Antibody Fv designs against Ferredoxin-2

The target was Ferredoxin-2 from unclassified Bacillota: MILAGDPEAPVLVRREWCKGCGICIAMCPKKVLEAEPDGKALVARPEDCIKCEMCEIMCPDFAVRVVAKKAAAPAQGREAVHDGK

The starting Fv, numbered sequentially along each chain, was: VH: DVQLQESGPSLVKPSQTLSLTCSVTGDSVSSNFWSWIRKFPGNRLEYMGYVLGERRIFYNPSLKSRISITRDTSKNQYYLDLNSVTTEDTATYYCANGILNYWGQGTLVTVSA VL: DIVLTQSPATLSVTPGNSVSLSCRASQSVWIFLHWYQQKSHESPRLLIKFADDLESGIPSRFSGSGSGTDFTLSINSVETEDFGMYFCQQNYGMTFTFGGGTKLEIK

All structures and binding effects described here were predicted, and none were measured.

The first design substituted F to Y at position 32 of VL, where the phenylalanine lay against target M27, P29, C52 and M54. The variant was predicted to lose affinity. No reliable pose emerged, but the added hydroxyl may have been hard to accommodate on such a nonpolar patch.

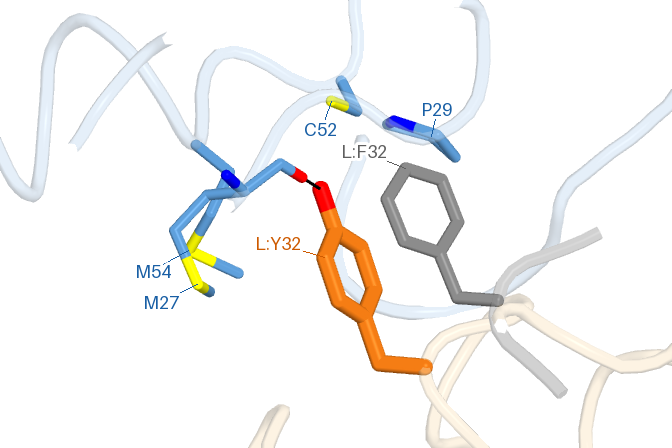
VL F to Y at position 32 beside target M27, P29, C52 and M54, with the old side chain gray, the new one orange and target residues blue. Dashes in these pictures mark polar contacts in a single prediction; the text counts only contacts that most of the models share.

Next came I to F at position 99 of VH, which rested on the helical target residue A26. Modelling suggested that engagement would be preserved. The pose shifted and the ring reached both A26 and M27, so there seemed to be room for bulk but little reward for it.

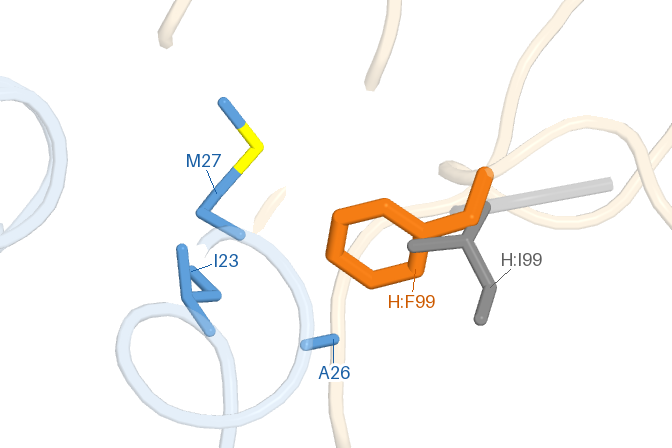
VH I to F at position 99, with target I23, A26 and M27.

One design paired L to I at position 52 of VH with F to G at position 50 of VL. The leucine contacted target I23 and P60, and the phenylalanine covered target M27, C28 and P29. With the parent sequence as the baseline, the pair lowered predicted affinity sharply. The complex could not be placed with confidence. Removing a whole ring is a plausible cause, but the change in branching at VH 52 could also have contributed.

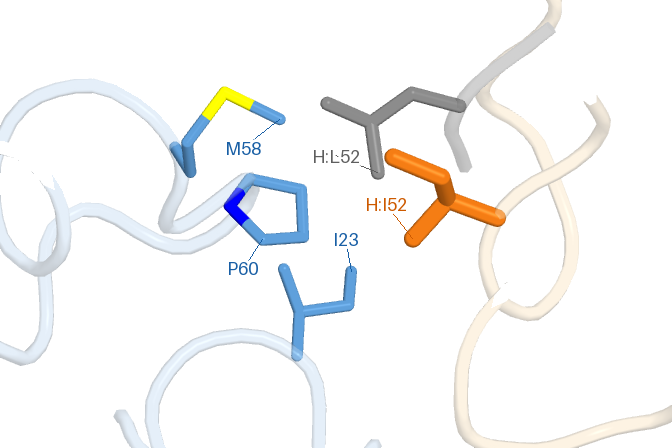
VH L to I at position 52, with target I23, M58 and P60.

The substitution N to V at position 91 of VL replaced a residue that only grazed target M27 and M54. This variant kept its computed affinity. Valine settled against M27, but in the shifted pose VL F32 lost that same methionine and VH F33 lost target M58, perhaps cancelling the gain.

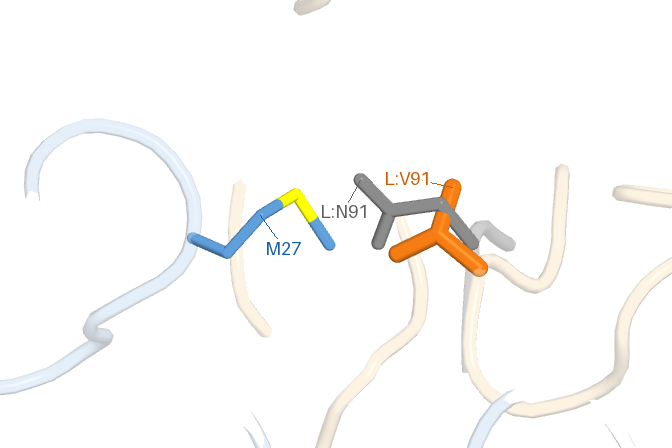
VL N to V at position 91, with target M27.

Its neighbor was changed from Y to V at position 92 of VL, removing a ring that lay on target M54. Engagement was again expected to hold. The binder moved, and valine met P74 in the target's tail. Among other changes, VH R56 gained a hydrogen bond to the backbone of target C59, while VL F32 lost target M27. The tyrosine appeared replaceable.

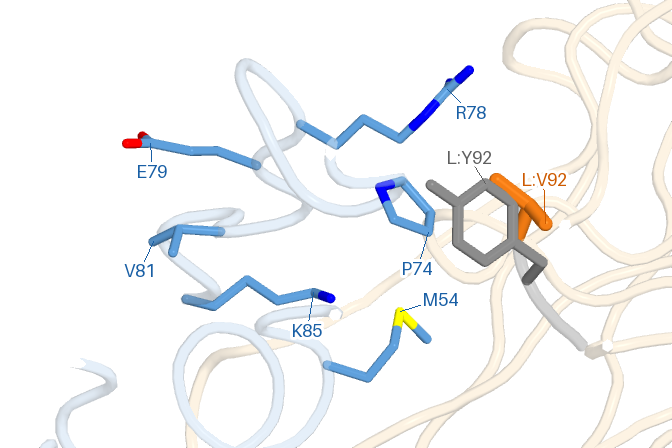
VL Y to V at position 92, with target M54, P74 and nearby tail residues.

Then came L to G at position 52 of VH, taking away the side chain that touched target I23 and P60. This lowered predicted affinity relative to the parent sequence. The model gave no dependable pose. Glycine offers no side chain for packing and loosens a loop, and either effect could have mattered.

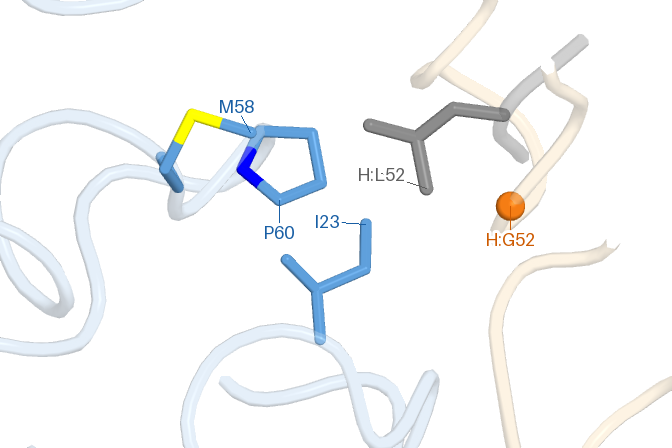
VH L to G at position 52, with target I23, M58 and P60.

The substitution F to L at position 33 of VH altered a contact with target I23 and M58. The variant was predicted to keep its affinity. Leucine only brushed those residues, and VL F32 lost target M27, so the contacts do not explain why the design held up.

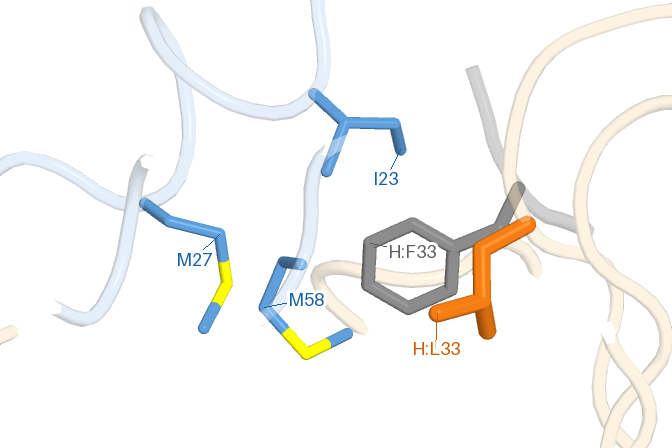
VH F to L at position 33, with target I23, M27 and M58.

Another design made G to A at position 93 of VL, a site with no lasting target contact. Modelled engagement was preserved. Alanine made no steady contact either, although the pose moved and VL W30 picked up target P74. The added methyl seemed to matter little.

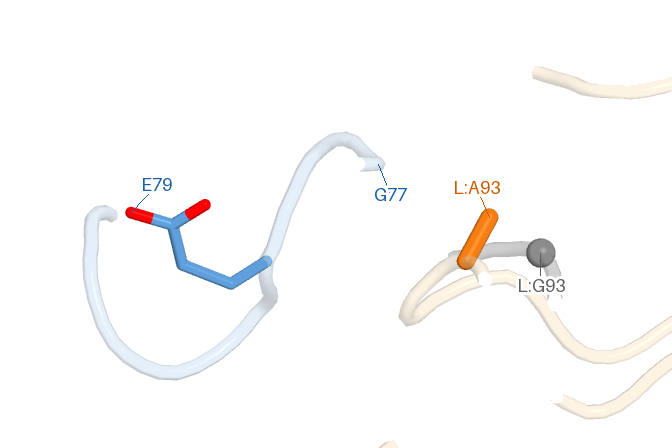
VL G to A at position 93, with target G77 and E79.

Next door, M to H at position 94 of VL replaced another residue without a stable contact. Predicted affinity stayed at baseline. Histidine also stayed clear of the target, which probably explains the tolerance, while VH R56 gained a contact with target F62. The starting Fv was still the parent sequence.

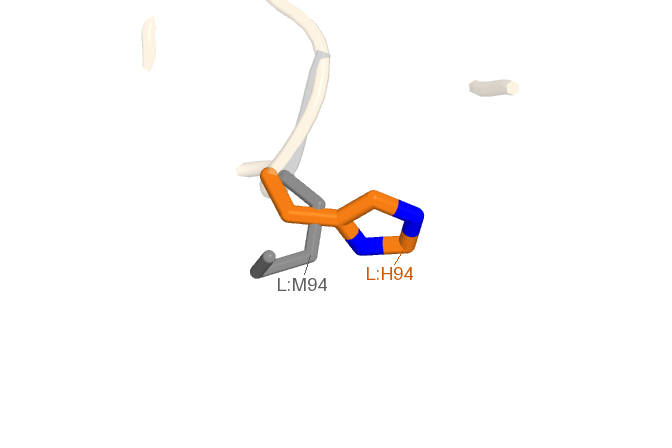
VL M to H at position 94, with the old binder laid onto the new pose and no target residue close enough to draw.

The substitution I to V at position 31 of VL trimmed a side chain that sat against target P29 and I50. The variant gained predicted affinity and became the parent sequence. Valine kept P29 and gave up I50, and in the adjusted pose VH L52 reached target M58. The shorter side chain may have let the Fv seat more comfortably.

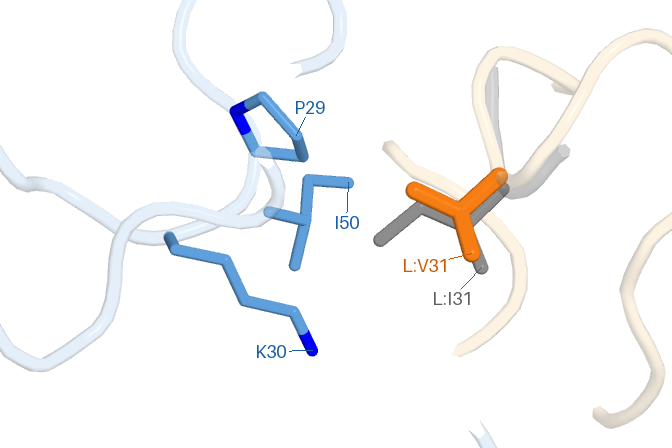
VL I to V at position 31, with target P29, K30 and I50.

Two VH substitutions followed together, Y to I at position 50 and I to A at position 99. The tyrosine skimmed target M58, and the isoleucine rested on target A26. Engagement was predicted to be impaired, and the pair was dropped. Neither new residue held a contact. As the pose moved, VH F33 lost target M27 and M58, and VH L52 lost M58 too. A new salt bridge from VH R55 to target D61 and a hydrogen bond from VL Y92 to the target C52 backbone apparently could not repay the lost packing.

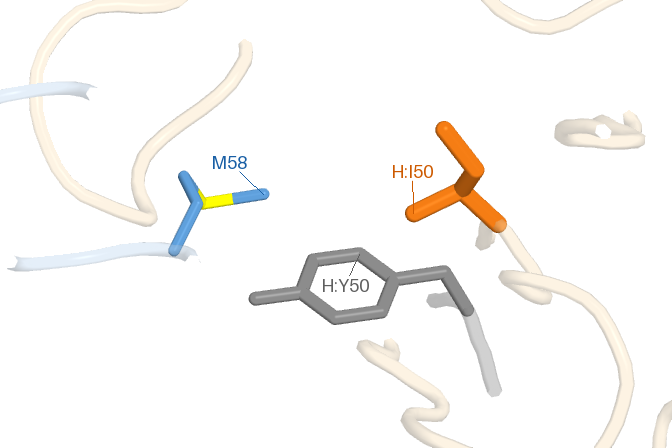
VH Y to I at position 50, with target M58.

In VL, Y to F at position 92 was combined with F to W at position 96. The tyrosine now only brushed target C52 and M54, and the phenylalanine had no steady contact. Against the parent sequence, the pair raised computed affinity, and both were carried forward. In a shifted pose, VL F92 lightly touched M54 and VL W96 just reached target M58, which VH L52 released. Less polarity and a larger ring may suit these methionines, but such faint contacts explain little, and neither substitution can take the credit alone.

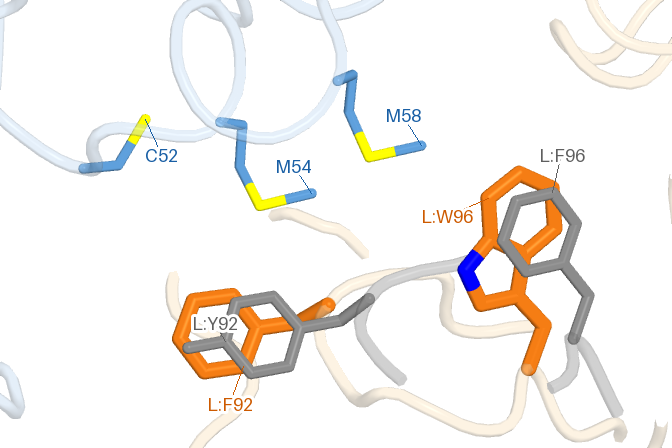
VL Y to F at position 92 and F to W at position 96, with target C52, M54 and M58.

A reversal, V to I at position 31 of VL, then revisited the contact with target P29. This variant lost predicted affinity, so valine stayed. Isoleucine touched only that same proline, and the pose shifted. Valine had now been preferred in both backgrounds, suggesting that the extra carbon interfered with the fit.

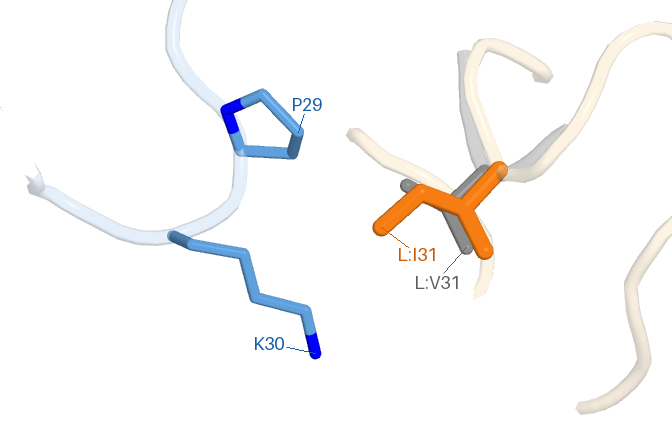
VL V to I at position 31, with target P29 and K30.

The substitution N to F at position 32 of VH replaced a residue that had bonded backbone to backbone with target C21 at the start but now only grazed C21 and I23. Engagement was predicted to be enhanced, and this design became the parent sequence. The ring lay across target G22, I23 and A26, and the pose shift brought VH Y50 onto target M58. Glycine and alanine leave a shallow nonpolar surface, which a flat ring probably covered better than an amide could.

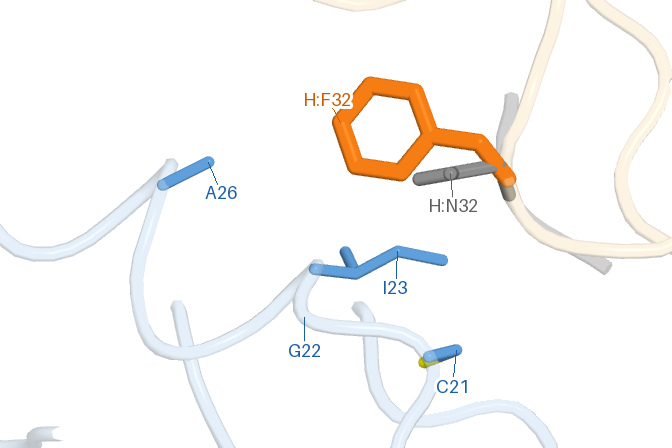
VH N to F at position 32, with target C21, G22, I23 and A26.

A further design combined W to D at position 30 and D to E at position 53, both in VL. The tryptophan covered target I50, K51 and C52, and the aspartate formed a salt bridge with target K31. The pair lowered predicted affinity from the parent's level and was not kept. VL E53 maintained the bridge, VL D30 paired with target K70, and VH L52 traded target I23 for M58. Exchanging broad ring packing for a charge pair was the likelier cost, although the substitutions were not tested separately.

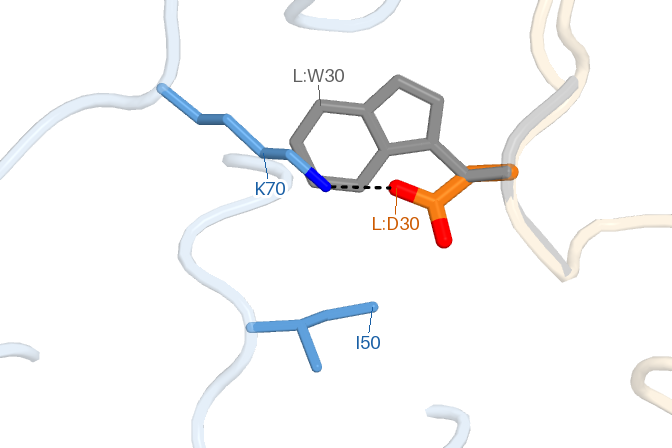
VL W to D at position 30, with target I50 and K70 and the old binder laid onto the new pose.

The best design carried VH F32 with VL V31, F92 and W96. It had a confidently modelled interface and far better predicted binding than the starting Fv.

Its sequence was: VH: DVQLQESGPSLVKPSQTLSLTCSVTGDSVSSFFWSWIRKFPGNRLEYMGYVLGERRIFYNPSLKSRISITRDTSKNQYYLDLNSVTTEDTATYYCANGILNYWGQGTLVTVSA VL: DIVLTQSPATLSVTPGNSVSLSCRASQSVWVFLHWYQQKSHESPRLLIKFADDLESGIPSRFSGSGSGTDFTLSINSVETEDFGMYFCQQNFGMTWTFGGGTKLEIK

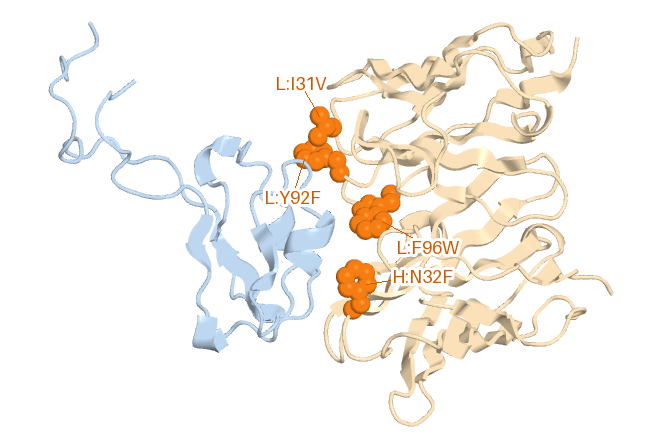
The whole final complex, with the target pale blue, the binder pale orange and side chains that differ from the start as orange spheres.

Overall, the predictions favored nonpolar coverage of this target. In VH, that meant an aromatic ring at 32 over target G22, I23 and A26, leucine at 52 on I23 and P60, and sizeable hydrophobic residues at 33, 50 and 99 around I23, A26 and M58. In VL, they favored rings at 30, 32 and 50 over the target's I50 to M54 and M27 to P29 stretches, the compact valine at 31 against P29, and F92 with W96 as a pair. VH R56 bonding to the target backbone at I57 and C59, and an acidic VL 53 facing target K31, supplied the polar contacts. VL 91, 93 and 94 tolerated the substitutions tried. The predictions argued against a hydroxyl on VL F32, isoleucine at VL 31, glycine at VH 52, and designs that gave up hydrophobic packing, even when new salt bridges formed.